Mutating a nanobody against a DUF448 domain-containing protein

The target was a DUF448 domain-containing protein from Actinomycetota: MKERKAPVRTCVGCGTARDKRELVRVVRTPEGHVELDGSGKANGRGAYVCPSTDCFDAAAKRRRFTSALRVNLLEDDLERLRRDLEHLLEDRMATQGR

The starting nanobody, numbered sequentially along the chain, was: EVQLVESGGGLVQPGGSLRLSCAASGFLLRYYSMSWVRQAPGKGLEWIGRINSHGKTQYNPSLQSLVTISRDNSKNTLYLQMNSLRAEDTATYYCARERLLKGTFDYWGQGTTVTVSS

In silico complex, binder last:
């Protein structure tokens, strides 16, 4: 029995619509920093990707983070964010996150 | 620590079949694109195919009728099924974790050797 429809977001990497709880949020904070928002609570403009390095890399290659967050991301920023994503995915493994 | 360990290699007769395994530790396969690559004695690396985080596969066109890549997320293990093996399929077979943004691989296994001989 399904009780209630969850909020849906579109992955900027693959374009698939999913429950936002199944996605990873990338946020530009009011201070102008771009970071992964593992909690979903950070203030700022956000973009969503599937929890996979494939979707992150596709979005990065197509400059989808730049357009979605209205920010110029340098290669070093993208490398940092990708490492952060890998750590977040590893943390899901440690807590049996799916 | 990320590790990839291939197994299942050995001696097989021409026309035979073989399934190779790649056990991953330190990360979950389901979040990554993974490839199989081989190197025949005295030759360069030859890409066999990949499976992405959504389960979609892509193969080297010259090999696609002979190989199948799959994975078992519950065992965190990648597989390469090879059929109709010939002498030219003799090689060391590696699994590798893809880094698509750079077009490279960031981790490799040590390889498992397949010998196809009468």
């Amino acid at each position: 029995m399904k009780e209630r429809k969850a909020p849906v977001r579109t992955c900027v990497g693959c374009g698939t619509a999913r429950d936002k709880r199944e996605l990873v949020r990338v946020v530009r904070t009011p201070e102008g920093h771009v970071e992964l928002d593992g909690s979903g609570k950070a203030n700022g403009r956000g973009a969503y990707v599937c929890p996979s390095t494939d979707c992150f890399d596709a979005a990065a290659k197509r400059r989808r983070f730049t357009s979605a967050l209205r920010v110029n991301l340098l290669e070093d920023d993208l490398e940092r964010l990708r490492r952060d994503l890998e750590h977040l995915l590893e943390d899901r493994m440690a807590t049996q996150g799916r | 620590e990320v590790q990839l360990v291939e197994s299942g290699g050995g001696l097989v007769q021409p026309g035979g079949s073989l399934r190779l395994s790649c056990a991953a530790s330190g990360f979950l396969l389901r979040y990554y694109s993974m490839s199989w690559v081989r190197q025949a004695p005295g030759k360069g690396l030859e890409w066999i195919g990949r499976i992405n985080s959504h389960g979609k596969t892509q193969y080297n066109p010259s090999l696609q009728s002979l190989v199948t890549i799959s994975r078992d997320n519950s065992k965190n293990t990648l597989y390469l099924q090879m059929n109709s093996l010939r002498a030219e399929d003799t090689a060391t077979y590696y699994c590798a974790r893809e880094r698509l943004l750079k077009g490279t691989f960031d981790y490799w296994g040590q390889g498992t050797t397949v010998t196809v001989s009468s």

All structures and changes in binding described here came from computation, not experiment.

The first mutant changed Glu98 to Val in the nanobody's CDR3. The starting design had no reliable placement on the target, so Glu98 had no assignable partner. The mutant ranked worse. It could not be placed either, leaving the result unexplained.

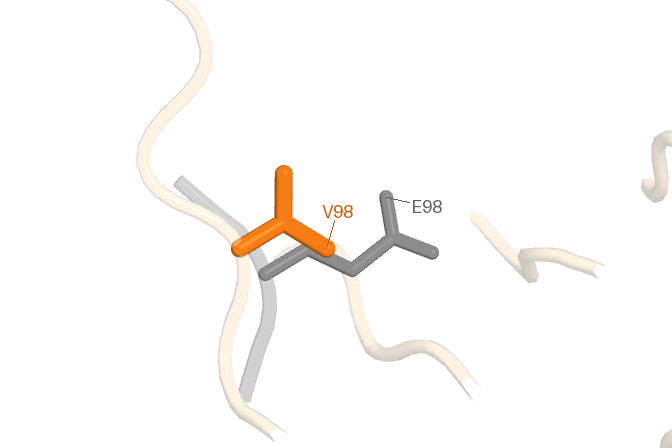
Glu98 to Val, with the old side chain gray and the new one orange; target residues, blue in close-ups, are too distant to appear here. These views use one predicted model apiece and draw its polar contacts as dashes; some don't hold up in repeat predictions, and the text doesn't count them.

Next came Tyr31 to Ala in CDR1 and His54 to Gln in CDR2, again with no known contacts beforehand. Predicted affinity was lower. The binding mode stayed uncertain, so neither lost ring could be tied to an interaction.

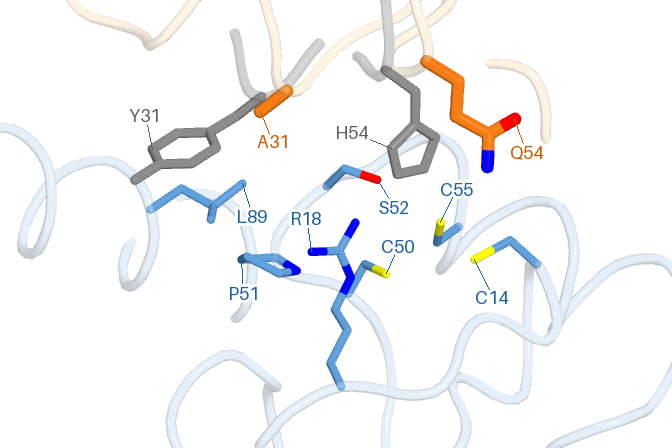
Tyr31 to Ala and His54 to Gln, with target residues including Arg18, Cys55 and Leu89.

Arg99 to Asn and Lys102 to Asn removed positive charges from CDR3 of the still unplaced nanobody. This mutant ranked better and became the parent sequence. A credible pose emerged, with Asn99 against target Arg82 and Asn102 lacking a consistent partner. Removing a positive charge near Arg82 may have relieved repulsion, though the mutations were not separated.

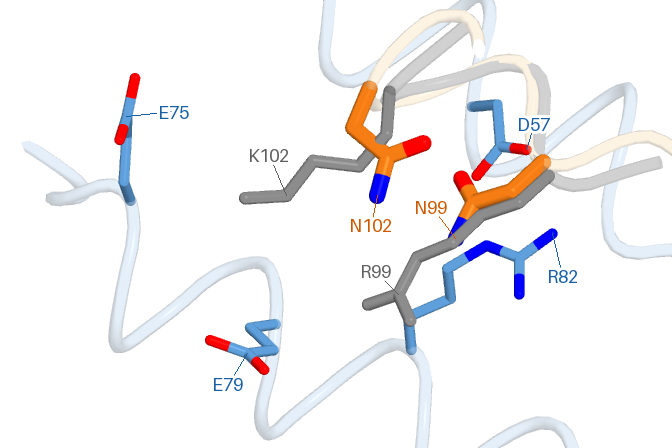
Arg99 to Asn and Lys102 to Asn, with target Asp57, Glu75, Glu79 and Arg82.

Asn102 to Arg then replaced that unpartnered residue. Predicted affinity was higher, and the mutation was kept. Arg102 formed a salt bridge with Glu79 on a target helix, probably because it offered both the reach and the charge that asparagine lacked.

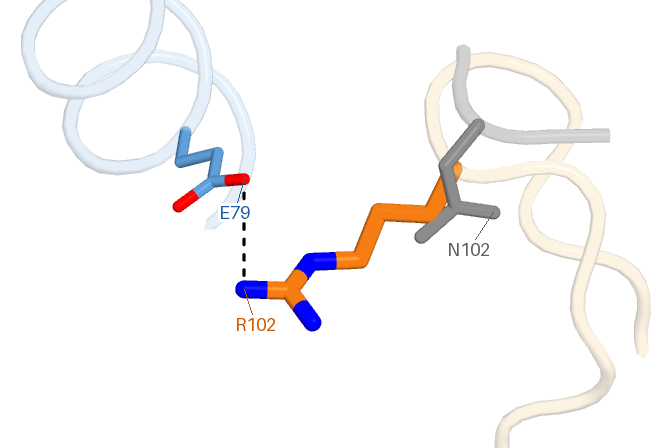
Asn102 to Arg, beside target Glu79.

Tyr32 to Met in CDR1 was paired with Ser53 to Asn in CDR2. Tyr32 had rested against target Thr53 and Leu89, while Ser53 hydrogen-bonded to target Ser52 and Asp54. The pair ranked far worse. The pose shifted, putting Met32 against target Ser52 and Asp54, and Asn53 made only glancing contacts. Binder Tyr31 also lost its backbone bond to target Thr53. Either original residue, or both, may have anchored the pose.

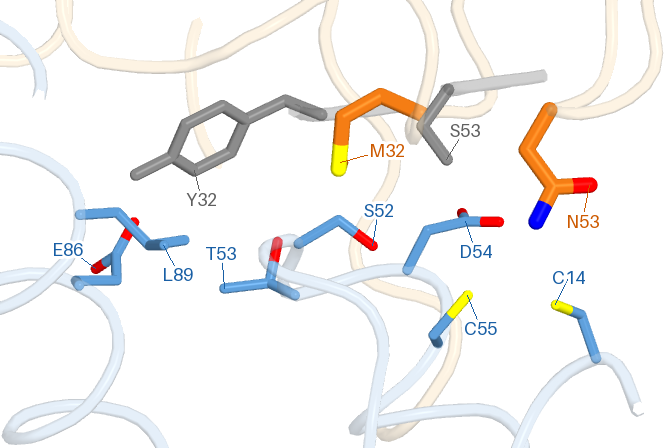
Tyr32 to Met and Ser53 to Asn, with target residues including Ser52, Thr53, Asp54 and Leu89.

Leu100 to Gly removed a CDR3 side chain that lay against target Asp54 and Asp57, at a position whose backbone bonded to target Asp57 and Lys61. It ranked better and was carried forward. Gly100 kept the Asp57 bond, binder Leu101 moved its packing from target Asp57 to Glu79, and binder Ser33 gained a hydrogen bond to Asp54. Clearing a greasy side chain from an acidic patch plausibly let its neighbours settle.

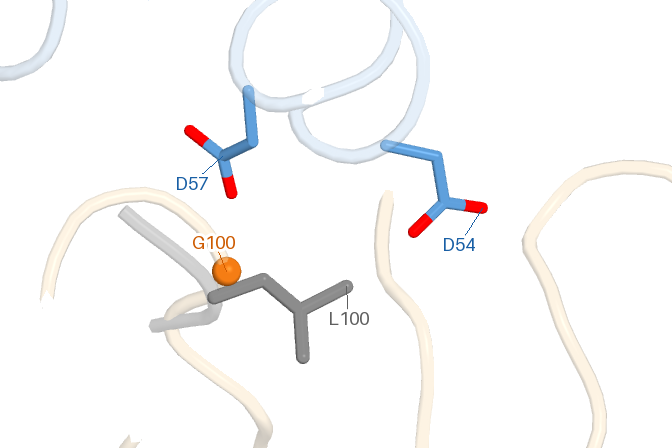
Leu100 to Gly, with target Asp54 and Asp57.

Another CDR3 mutant combined Glu98 to Val, Asn99 to Tyr, Gly100 to Leu and Thr104 to Tyr. Glu98 had grazed target Arg82, Asn99 leaned on it, Gly100 bonded to target Asp57, and Thr104 had no regular partner. Predicted affinity was lower. Tyr99 added a hydrogen bond to target Glu79, but binder Leu101 left target Leu78 and Glu79. The restored Leu100 was a likely contributor, given the preceding result.

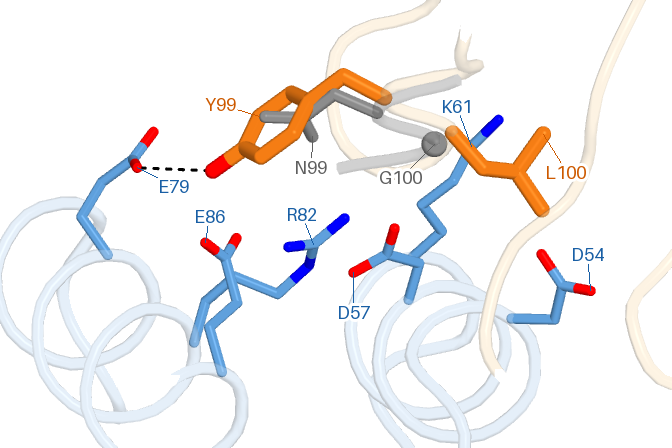
Gly100 to Leu and Asn99 to Tyr, with target residues including Asp57, Lys61, Glu79 and Arg82.

Ser53 to Met and Gly100 to Ala altered residues that hydrogen-bonded to the target, the former at Ser52 and Asp54, the latter at Asp57. This mutant ranked far worse and could no longer be placed reliably. Methionine cannot reproduce a hydroxyl's bonding, which may have mattered, but alanine's share was unknown.

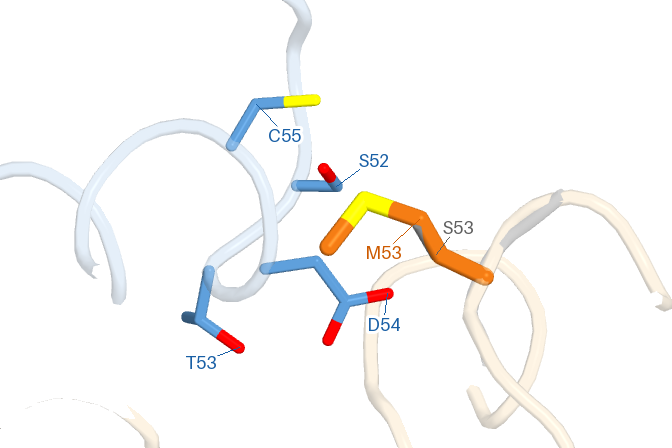
Ser53 to Met, overlaid on the parent's pose, with target Ser52, Thr53, Asp54 and Cys55.

Gly26 to Leu in CDR1 came with Gly100 to Ser. Gly26 had brushed target Glu90 and Met93, and Gly100 had its backbone bond to target Asp57. The combination ranked worse. Ser100 kept that bond, and binder Asn99 and Asp106 gained polar contacts with target Arg82. However, binder Leu101 slipped from target Glu79 back to Asp57, suggesting that even a small side chain at 100 could disturb it.

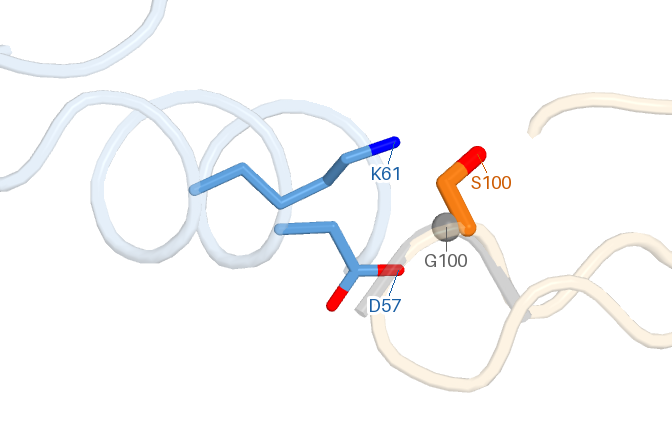
Gly100 to Ser, with target Asp57 and Lys61.

The next mutant carried Arg30 to Met and Ser33 to Glu in CDR1, plus Glu98 to Val and Gly103 to Asp in CDR3. Ser33 had hydrogen-bonded to target Asp54, Arg30 and Glu98 skimmed target Gln96 and Arg82 respectively, and Gly103 had no lasting contact. Predicted affinity was higher, making this the parent sequence. Asp103 formed a salt bridge with target Lys61, as did binder Asp106 with Arg82. Met30 sat free and Val98 remained peripheral. The bridges may have outweighed placing Glu33 against the similarly charged Asp54, though no single mutation could be credited.

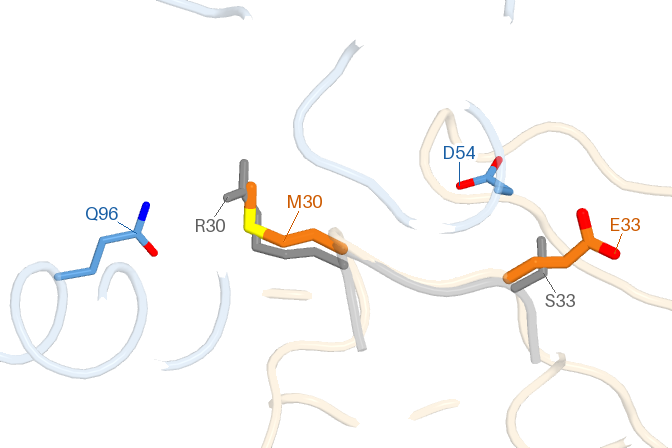
Ser33 to Glu and Arg30 to Met, with target Asp54 and Gln96.

Ser53 to His, on its own, replaced the hydrogen-bonding partner of target Ser52 and Asp54. It ranked worse. Histidine still bonded to both and added packing that extended to target Cys50 and Cys55, but binder His54 lost its contact with Cys55. The ring may have crowded a site better suited to serine.

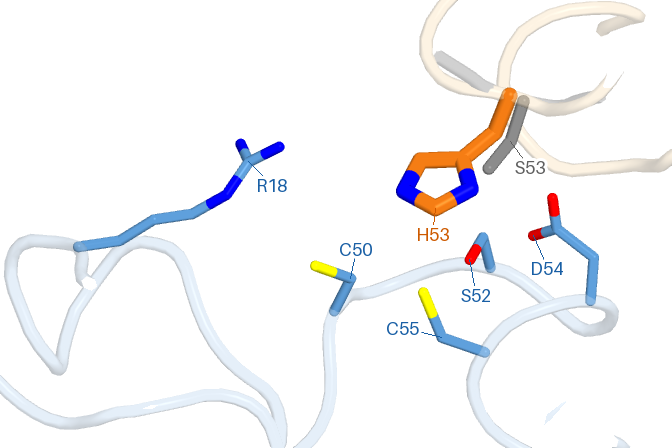
Ser53 to His, with target Arg18, Cys50, Ser52, Asp54 and Cys55.

Gly26 to Ala, Glu33 to Asn, Ser53 to Tyr and Arg97 to Leu were tried together. On the target, Gly26 had grazed Met93, Glu33 touched Asp54, Ser53 bonded to Ser52 and Asp54, and Arg97 of CDR3 formed a salt bridge with Glu86. Predicted affinity was much lower. Asn33 gained a bond to Asp54, but Tyr53 traded its hydrogen bonds for packing and Leu97 lost the bridge. Those polar losses probably dominated.

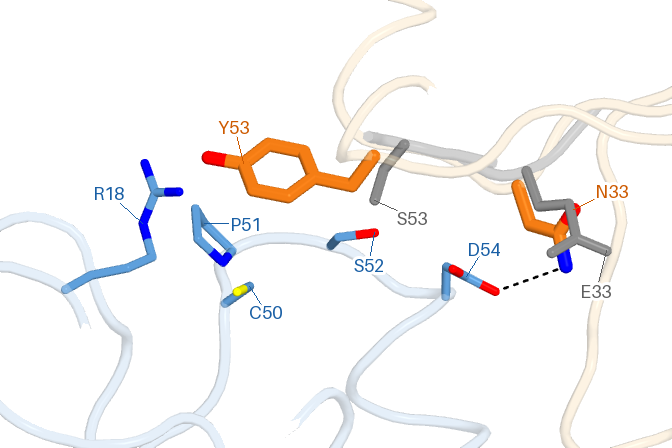
Ser53 to Tyr and Glu33 to Asn, with target Arg18, Cys50, Pro51, Ser52 and Asp54.

Gly26 to Met, Tyr32 to Gln, His54 to Ala and Gly100 to Phe spanned all three loops. Gly26 had been peripheral, Tyr32 contacted target Thr53 and Leu89, His54 engaged target Arg18 and Cys55, and the Gly100 backbone now bonded to target Asp57 and Lys61. The mutant ranked far worse. Gln32 lost Leu89, Ala54 lost both partners, and although Phe100 added packing, binder Leu101 left target Leu78 and Glu79. The new ring apparently could not offset such widespread losses.

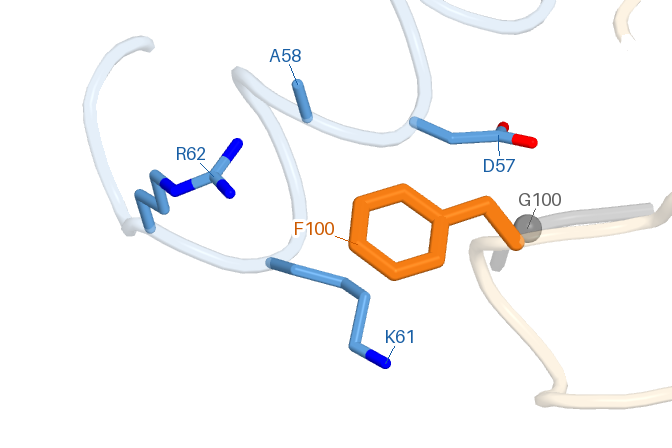
Gly100 to Phe, with target Asp57, Ala58, Lys61 and Arg62.

Glu33 to Ser and Gly100 to Leu restored two starting residues. Glu33 had sat against target Asp54, and Gly100 bonded to target Asp57 and Lys61. Predicted affinity was lower. Ser33 regained hydrogen bonds to Asp54, but binder Leu101 again gave up target Leu78 and Glu79, which may have cost more than relieving the charge repulsion saved.

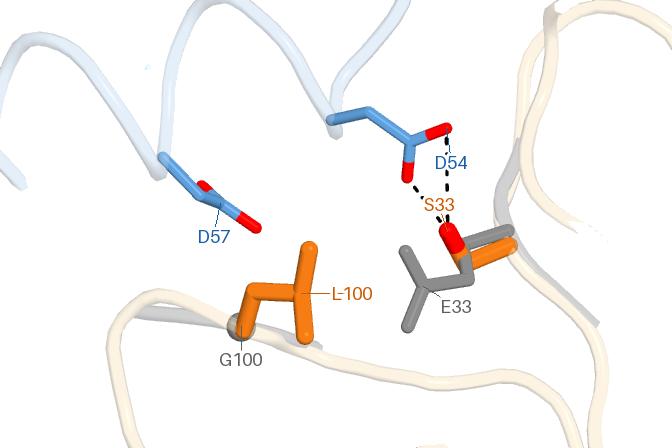
Gly100 to Leu and Glu33 to Ser, with target Asp54 and Asp57.

Glu33 to Ser and Gly100 to Leu were then joined by Gln58 to Glu in CDR2 and Val98 to Asp. Gln58 had no stable partner, and Val98 only brushed target Arg82. This mutant ranked about level with the parent sequence and was not adopted. Binder Leu101 lost target Glu79 but retained Leu78, perhaps softening the penalty. Neither new acid gained a contact that explained the difference.

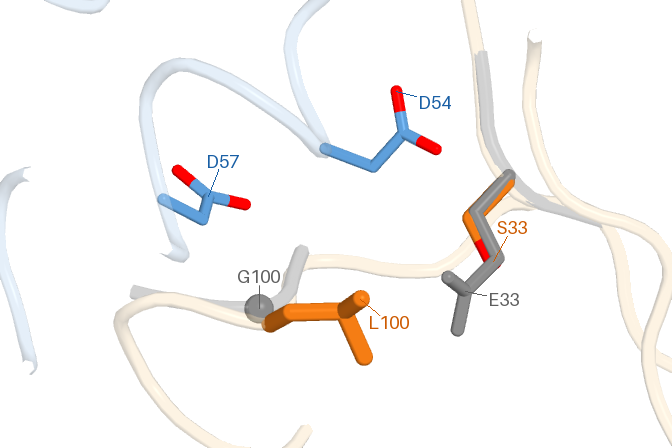
Gly100 to Leu and Glu33 to Ser, beside target Asp54 and Asp57.

Asn52 to Tyr enlarged a CDR2 residue that scarcely reached target Asp54. Predicted affinity was essentially unchanged, and Asn52 stayed. Tyrosine was just as peripheral. Elsewhere, binder Tyr32 gained contact with target Glu86 while binder His54 lost target Cys55, possibly an even trade.

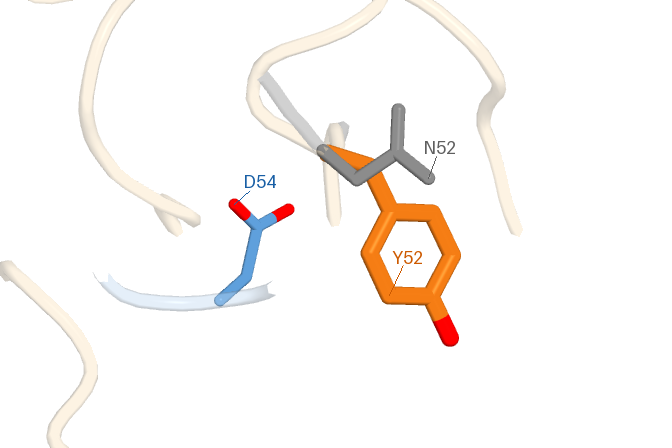
Asn52 to Tyr, near target Asp54.

Leu28 to Arg, Tyr32 to Val, Gly100 to Asn and Arg102 to Glu followed. Their former target partners were Met93 for Leu28, Thr53 and Leu89 for Tyr32, Asp57 and Lys61 for Gly100, and Glu79 for Arg102. The mutant ranked worse. Arg28 still lay against Met93, but Val32 hardly reached the target and binder Leu101 left Glu79. Glu102 also replaced a salt bridge with likely repulsion, one of several plausible causes.

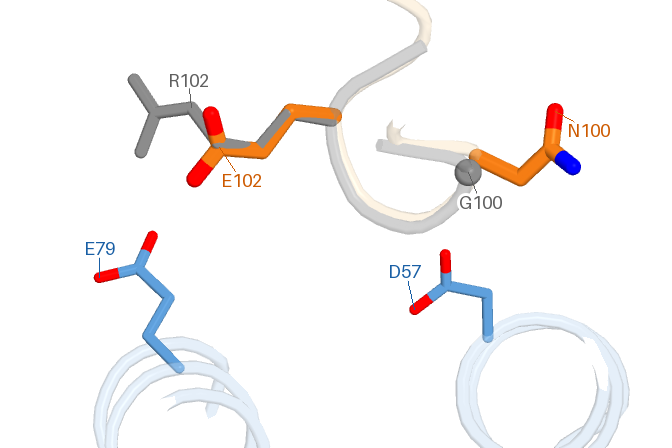
Gly100 to Asn and Arg102 to Glu, with target Asp57 and Glu79.

Asn99 to His changed a residue resting against target Arg82. The ranking hardly moved, so the parent sequence was retained. His99 kept the packing and added a hydrogen bond to Arg82, while binder Asp106 lost its salt bridge to that arginine. One polar interaction seemed simply to replace another.

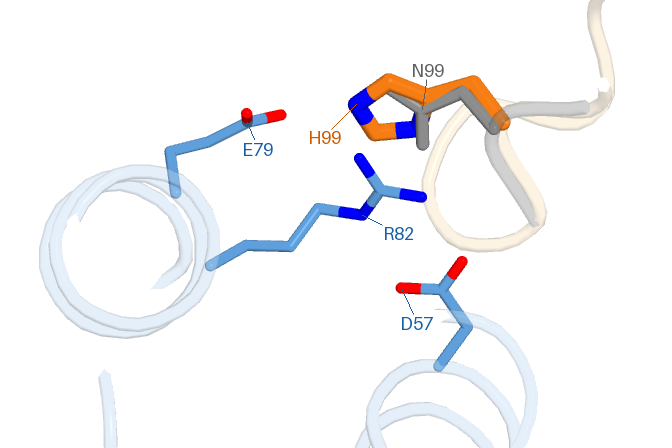
Asn99 to His, with target Asp57, Glu79 and Arg82.

The best design carried Arg30 to Met, Ser33 to Glu, Glu98 to Val, Arg99 to Asn, Leu100 to Gly, Lys102 to Arg and Gly103 to Asp. It ranked far better than the start and had a confidently predicted interface. Its sequence was: EVQLVESGGGLVQPGGSLRLSCAASGFLLMYYEMSWVRQAPGKGLEWIGRINSHGKTQYNPSLQSLVTISRDNSKNTLYLQMNSLRAEDTATYYCARVNGLRDTFDYWGQGTTVTVSS

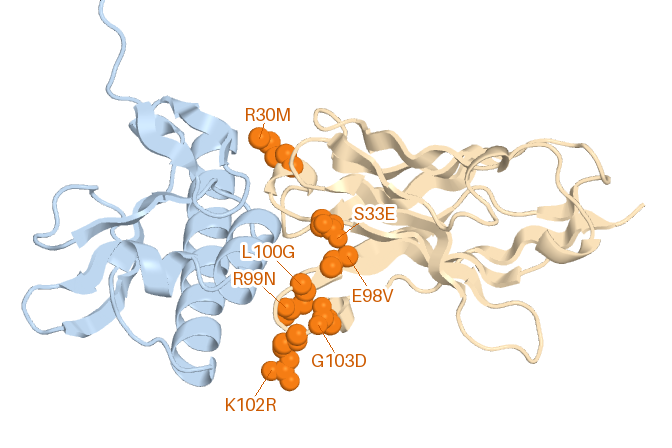
The whole final complex, target pale blue and binder pale orange, with side chains that differ from the start as orange spheres.

Overall, the predictions favored a CDR3 that complemented the charges on the target's helices. Binder Arg97 and Arg102 paired with target Glu86 and Glu79, and binder Asp103 and Asp106 with target Lys61 and Arg82, although only Arg102 was tested alone. They also favored glycine at 100, with binder Leu101 lying against target Leu78, Glu79 and Arg82, and accepted asparagine or histidine at 99.

In the other loops, the preferred binder kept a small, hydrogen-bonding Ser53 at target Ser52 and Asp54, and His54 at target Arg18 and Cys55. Its aromatic Tyr31 and Tyr32 covered target Thr53 and Leu89, and its Leu28 met target Met93. The changes to avoid were larger residues at 53 and, usually, any side chain at 100. Evidence from combined mutations also argued against replacing Tyr32, His54 or Arg97, or putting an acid at 102. Extra contacts tended not to raise predicted affinity when they cost a neighbouring residue its own.